Redesigning a minibinder against a DUF2147 domain-containing protein

A phenylalanine on a loop is the most distinctive residue of this site on a DUF2147 domain-containing protein from Burkholderiales. A 94-residue helical minibinder closes around its ring. All structures and effects described here come from computation, not from experiment.

Target sequence: MTAARLGLICLPLLTWASLAHADGSPVGTWWSFDDSGKQRKAEIVITERDGVLSGRIVRLLDGRSARDLRCDLCDDERKGAPLAGLEILSNLKADPDNVDKWAGGQVLDPGSGKVYKVEVTVLEHGQQLKVRGYRGMPAFGRTQVWTRME

Starting binder: NDQSDAGLTEEEKATKRKLMKLLPEIAKAVKNPKLKAKMNAKTKELLKQIKDLAYEWFSNGYPQVFKYYSEIKKLWKQFKKSVKESGLEEIMNQ

This is the structural model for those sequences.
């Protein structure tokens, strides 16, 4: 349990920004879902480097093996790579106009090898992640809601 | 992205341009929160079908432009009729 959850204790000034950043960002581990929202697909870890978010498959949650399955239909350097550790989210950057949104990124569908533009929005006080993938206009994309693994 | 135009007839190119102009009009309705809050189930289903067709078209590299334009235009007419019958036309046109 972090000092941010007990806010009373950490009214010393300087730690709130760091804890709020961790709580309100996509960084962390998530359960992804299919489009129906009913079936967990994978455990995804999202990390930050120099203000840029990326995400990788940790394991599959549908009975298949992420170590044994491969991105056979990928068109780039990921072709033939195991799904375990595969980078599926990349280049997400904070949206200056919306504190809860990261945009400008890409998401790979490892089953089809297709790459989509992606935006993510943190919801429910950091407990949900709205993941919207599209190729044409954002209005005509697909949306999934992932849940934080805590 | 014009990469798919090389093999298209002049009629296919013209139809692709019409569809590309229609989609922003539809997107305006998709992004209208007042309309979204008031649409009935039939009207929502029509808009969902249009969104799914547009997504499919974009995702697959703009295939079969006559088919997609015909279907999307047909559903868009049905959607607008459903909006009008529901008394939501003014909200949609804001």

That residue, target Phe140, lies between the binder's first and third helices. Its loop also carries Arg135, Gly136, Met137, Ala139 and Gly141, while Lys114, Tyr116 and Arg142 sit on strands. Each trial makes substitutions in the reference, meaning the best binder so far.

Trial 1 combines P24E, S59N, N60D and S82A. Binder Pro24 rests on target Met137, Ser59 makes a backbone hydrogen bond to Arg135, Asn60 hydrogen-bonds to Lys114, and Ser82 has no steady contact. The set may leave the binder about as potent as the reference, by prediction. Glu24 still meets Met137, Asp60 forms a salt bridge with Lys114, and Asn59 adds hydrogen bonds to Lys114 and Tyr116. Binder Leu23 reaches Met137, but Tyr55 loses Tyr116, so gains and losses may cancel.

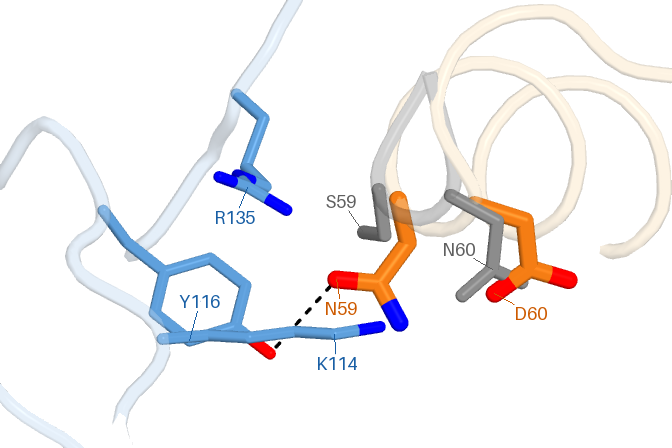
S59N and N60D beside target Lys114, Tyr116 and Arg135, with old side chains gray, new ones orange and target residues blue. Each close-up shows one of several predicted models, with close polar atoms joined by dashes; the description keeps to bonds found in a majority of the models.

Trial 2 makes N60W alone, replacing the amide that bonds to target Lys114. The variant is predicted to be strongly affinity-lowering. No reliable bound arrangement emerges. A bulky indole probably fits poorly where the small, polar Asn or Asp can pair with the lysine.

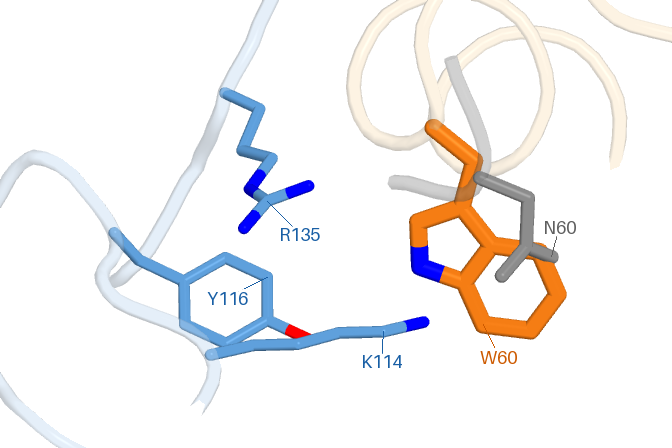
N60W laid onto the earlier design's pose, near target Lys114, Tyr116 and Arg135.

Trial 3 combines A27Y, Y55W, F58H and S59D. Binder Ala27, Tyr55 and Phe58 all touch target Phe140. Tyr55 also lies against Tyr116, Gly141 and Arg142, Phe58 against Gly136, and Ser59 bonds to Arg135. As a result of these substitutions, predicted affinity falls sharply. The complex cannot be placed with confidence. Tyrosine at 27 might crowd Phe140, but no single change can be blamed.

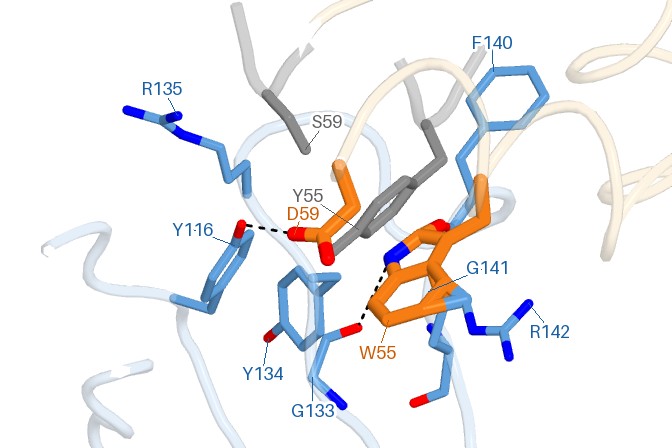
Y55W and S59D with target Tyr116, Arg135, Phe140 and Arg142.

Trial 4 makes F58E, removing a ring in the third helix that covers target Gly136 and Phe140. It may leave the binder equally potent in the model. Glu58 gives up Phe140 but keeps Gly136 and hydrogen-bonds to the backbone of Met137, which binder Ala27 now also touches. The polar bond plausibly makes up for the lost packing.

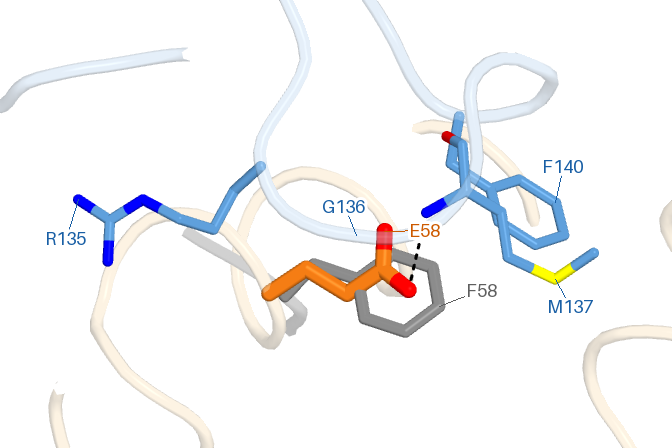
F58E beside target Gly136, Met137 and Phe140.

Trial 5 makes E89G in the fifth helix, where the glutamate has no lasting target contact. The variant is computed to be affinity-preserving. Gly89 makes no contact either, which likely explains the indifference.

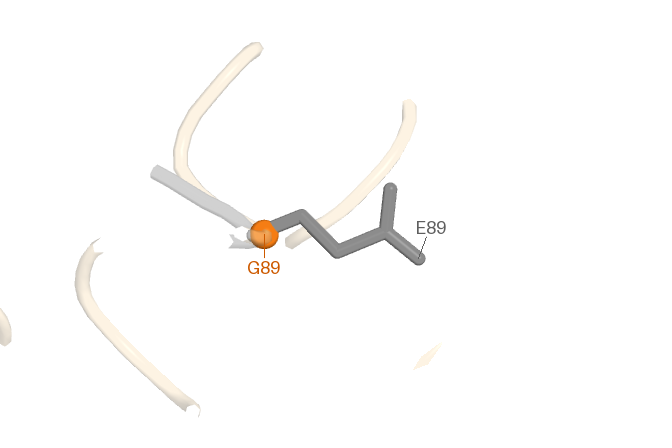
E89G, with no target residue close enough to draw.

Trial 6 combines K51Y, F58D, S59Q and N60D. Binder Lys51 and Phe58 flank target Phe140, while Ser59 and Asn60 bond to Arg135 and Lys114. With these substitutions, expected affinity drops steeply. The model finds no convincing complex. Asp60 was tolerated in trial 1, so suspicion falls more on the other changes, perhaps through disruption of the pocket around Phe140.

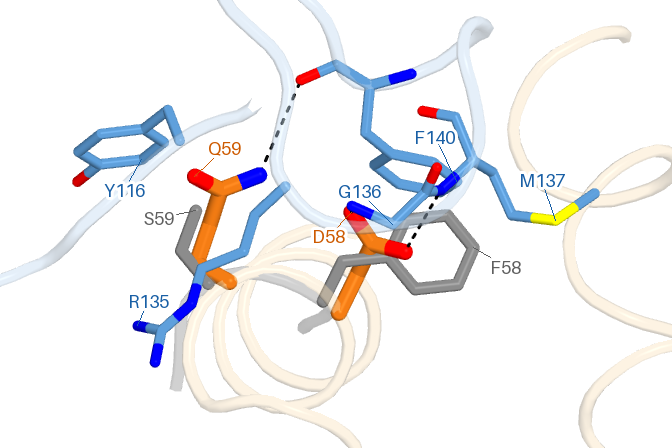
F58D and S59Q near target Tyr116, Arg135, Gly136 and Phe140.

Trial 7 makes F58L, again replacing the ring over target Gly136 and Phe140. It may render the binder less potent than the reference, according to the prediction. Leu58 holds Phe140 but loses Gly136. Since Phe and Glu both reach that glycine, contact with this stretch of loop seems to matter more than hydrophobicity alone.

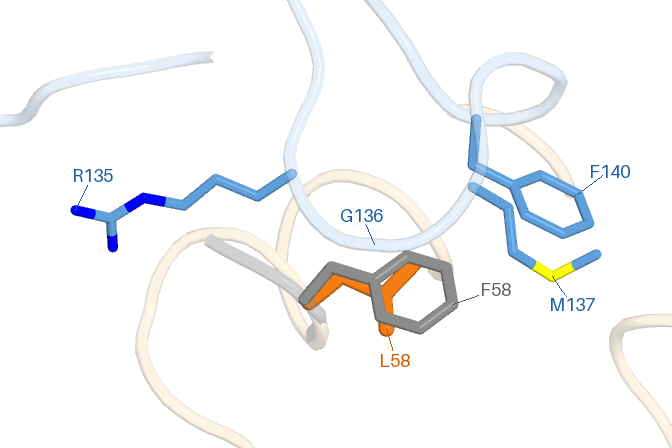
F58L beside target Gly136, Met137 and Phe140.

Trial 8 makes Y55W on its own. The tyrosine, in the third helix, lies against target Tyr116, Phe140, Gly141 and Arg142. The variant is predicted to be affinity-enhancing and becomes the reference. Trp55 keeps Tyr116, Gly141 and Arg142, though not Phe140. With no new partner to explain the gain, one possibility is that a more hydrophobic ring, without the hydroxyl, sits better against the tyrosine and the flat face of the arginine. A useful substitution can evidently hide in a poor combination, as this one did in trial 3.

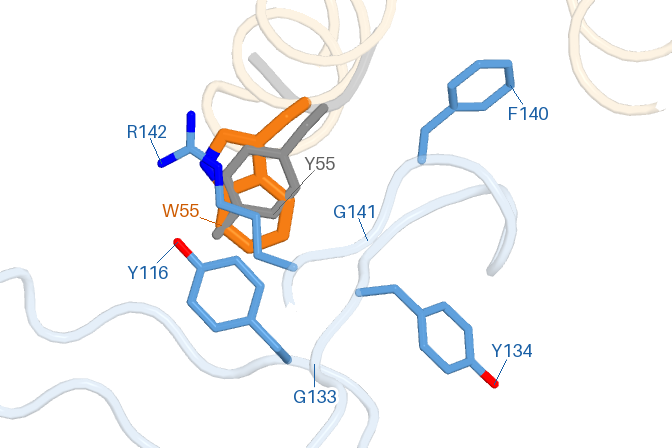
Y55W among target Tyr116, Phe140, Gly141 and Arg142.

Trial 9 combines D2E, P24A, P33E and W55Y. Binder Asp2 and Pro33 have no steady contacts, Pro24 meets target Met137, and Trp55 covers Tyr116, Gly141 and Arg142. After these substitutions, predicted affinity holds, and Trp55 stays in the reference. Tyr55 keeps the same partners and Ala24 only grazes Met137. Binder Leu23 gains Met137 and Val30 gains Phe140, which might offset the return to tyrosine.

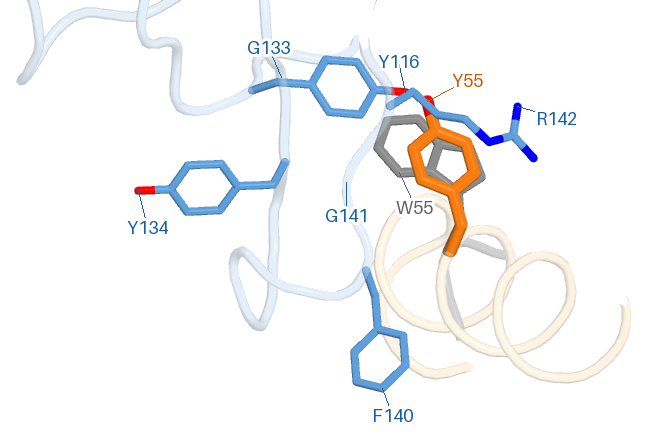
W55Y among target Tyr116, Phe140, Gly141 and Arg142.

Trial 10 isolates P33E, at a second-helix position with no steady hold on the target. It may leave the binder just as potent, as modelled. Glu33 also finds no partner, so the interface probably feels little of the change.

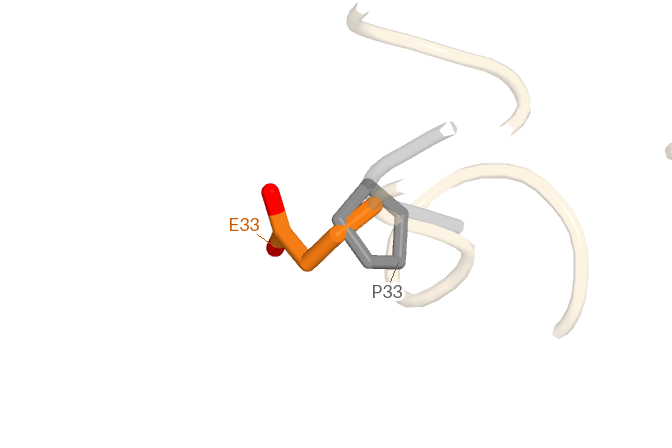
P33E, with no target residue within drawing range.

Trial 11 combines P24S, P33E, K36N and Q64D. Of the old residues, only Pro24 has a steady contact, with target Met137. The variant is computed to be affinity-enhancing, and all four substitutions pass into the reference. Ser24 merely brushes Met137, but binder Met20 and Phe58 now pack against it. Removing a proline from the first helix may let the methionine settle differently. Yet earlier sets replacing Pro24 brought no net gain, and P33E alone was neutral, so the credit stays with the group.

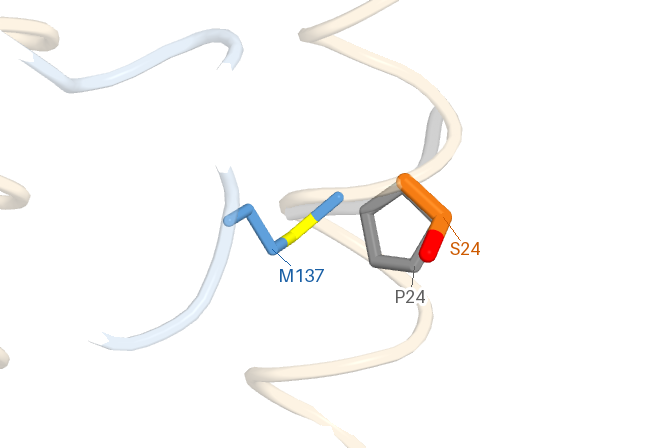
P24S next to target Met137.

Trial 12 combines D2E, S24E, W55Y and E89Y. Binder Ser24 skims target Met137, Trp55 covers Tyr116, Gly141 and Arg142, and Asp2 and Glu89 lack steady contacts. As a result of these changes, modelled affinity decreases. Glu24 packs against Met137 while binder Met20 loses it, and Tyr55 retains the tryptophan's partners. The lost Met20 contact and the return to tyrosine could both contribute.

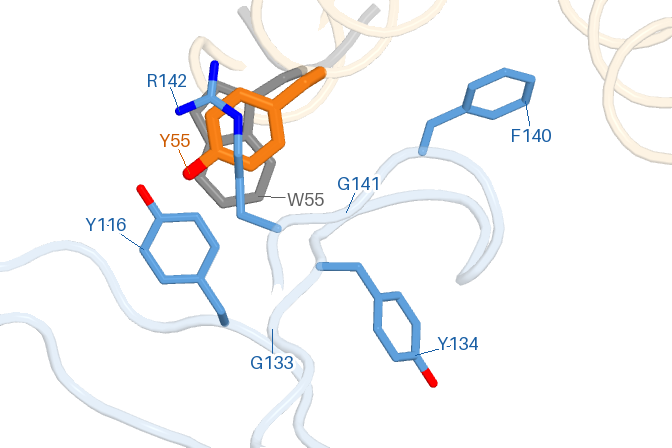
W55Y with target Tyr116, Gly141 and Arg142.

Trial 13 places A54P, W55M, F58Q and S59N in the third helix. Binder Ala54 touches target Phe140, Trp55 occupies its patch by Tyr116, Phe58 now spans Arg135 to Met137 as well as Phe140, and Ser59 bonds to Arg135. The set may render the binder far less potent, by prediction. No dependable docking results. Proline tends to break helices, and both aromatic rings vanish with it, so several causes are plausible.

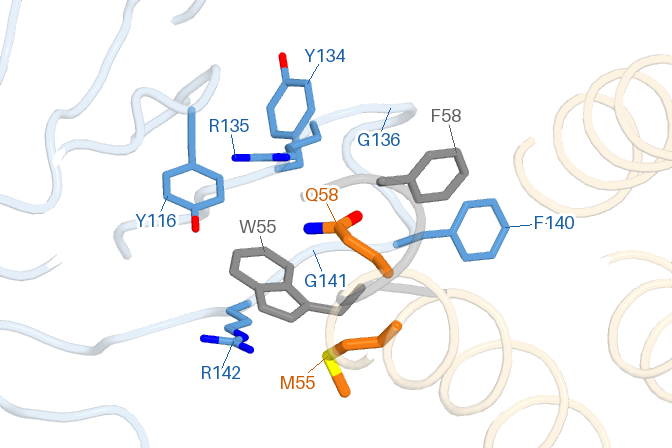
W55M and F58Q near target Tyr116, Arg135, Phe140 and Arg142.

Trial 14 makes N1D at the binder's amino terminus, which has no persistent target contact. The variant is expected to be affinity-preserving. Asp1 likewise engages nothing, so its charge probably has little influence.

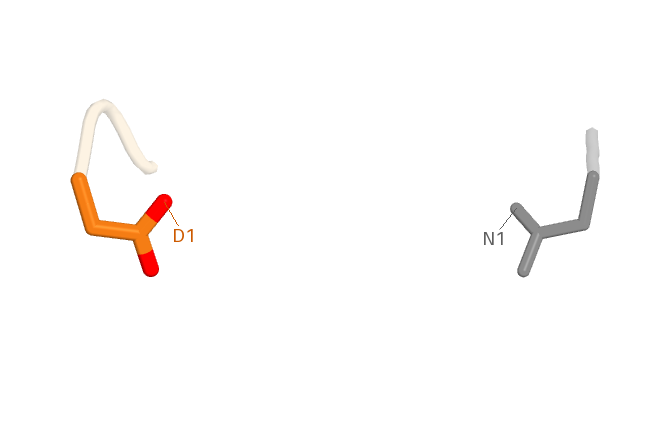
N1D, with the old binder laid onto the new pose and no target residue near enough to draw.

Trial 15 combines I26V, V30Y, K31I and S59Y. In the first helix, Ile26 and Val30 press on target Phe140, Val30 also meets Ala139, and Lys31 grazes Ala139. Ser59 bonds to Arg135. With this set, computed affinity decreases greatly. The binding position becomes uncertain. Tyrosines at 30 and 59 may be too large for these close approaches, though neither is tested alone.

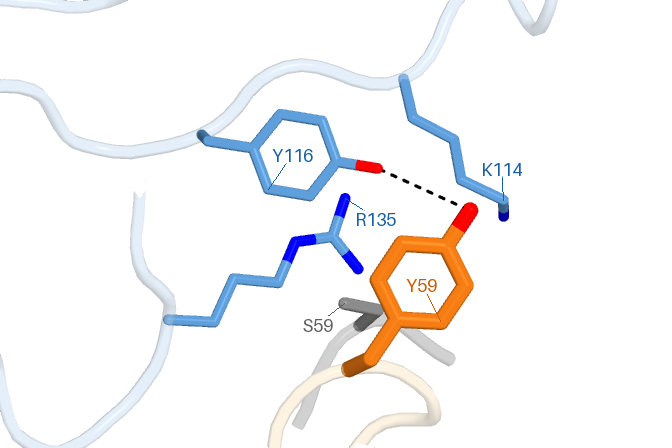
S59Y near target Lys114, Tyr116 and Arg135.

Trial 16 makes W55F, changing the ring that covers target Tyr116, Gly141 and Arg142. It may leave the binder equally potent in the prediction, and the reference keeps tryptophan. Phe55 retains the same partners. This suggests that a hydrophobic aromatic face matters more here than ring size.

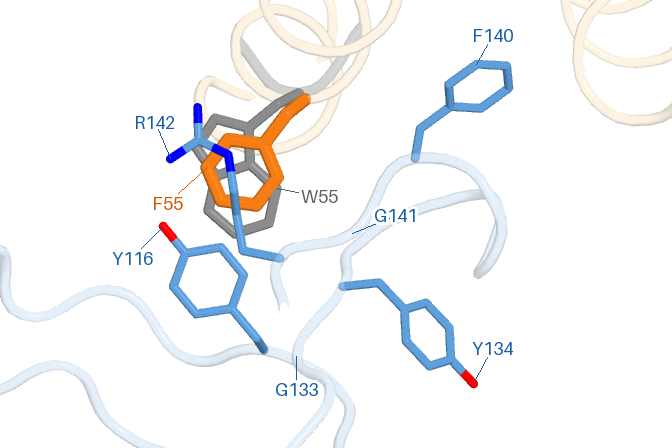
W55F among target Tyr116, Gly141 and Arg142.

Trial 17 combines L23T, I26Y, W55Q and N60W. Binder Leu23 and Ile26 line the pocket for target Phe140, Trp55 lies by Tyr116 and Arg142, and Asn60 bonds to Lys114. The variant is predicted to be severely affinity-lowering. It yields no trustworthy complex. N60W alone had a similar effect, so the result says little about the other substitutions.

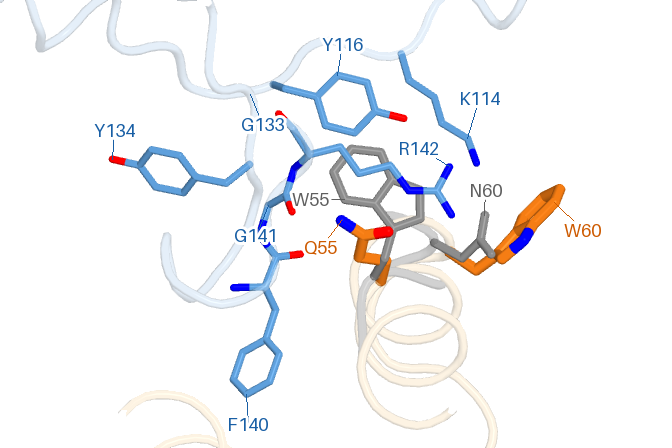
W55Q and N60W laid onto the earlier design's pose, near target Lys114, Tyr116, Phe140 and Arg142.

Trial 18 makes K31R, where the lysine only skims target Ala139. Following K31R, predicted affinity holds. Arg31 touches Ala139 just as lightly, as might be expected of a similar side chain at the rim of the interface.

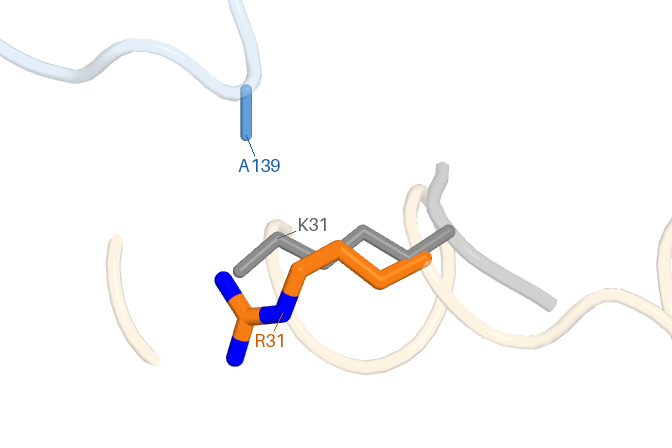
K31R beside target Ala139.

The best design overall is the reference from trial 11, carrying P24S, P33E, K36N, Y55W and Q64D. It is predicted to bind far better than the starting design, with a confidently modelled interface.

Final binder: NDQSDAGLTEEEKATKRKLMKLLSEIAKAVKNEKLNAKMNAKTKELLKQIKDLAWEWFSNGYPDVFKYYSEIKKLWKQFKKSVKESGLEEIMNQ

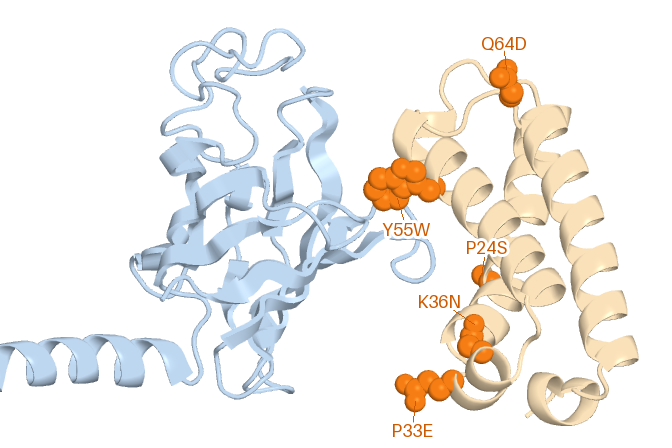
The whole final complex, with the target pale blue, the binder pale orange and side chains that differ from the start as orange spheres.

The predictions favor a binder that encloses target Phe140 in a largely nonpolar pocket, here formed by Leu23, Ile26, Ala27, Val30, Lys51, Ala54 and Phe58. They favor Trp or Phe at binder position 55, against target Tyr116, Gly141 and Arg142, with binder Asp52 forming a salt bridge to that arginine. Position 58 needs to reach target Gly136, as Phe and Glu do and Leu does not. In the best model, target Met137 is held by binder Met20 and Phe58, with a small serine at 24. At the polar edge, small hydrogen-bonding residues suit positions 59 and 60, facing target Arg135 and Lys114.

The predictions argue against tryptophan at 60 and, less conclusively because the changes came in groups, against bulky additions around Phe140, proline within the third helix and loss of the aromatic ring at 55. Single substitutions at or beyond the rim offer little predicted benefit.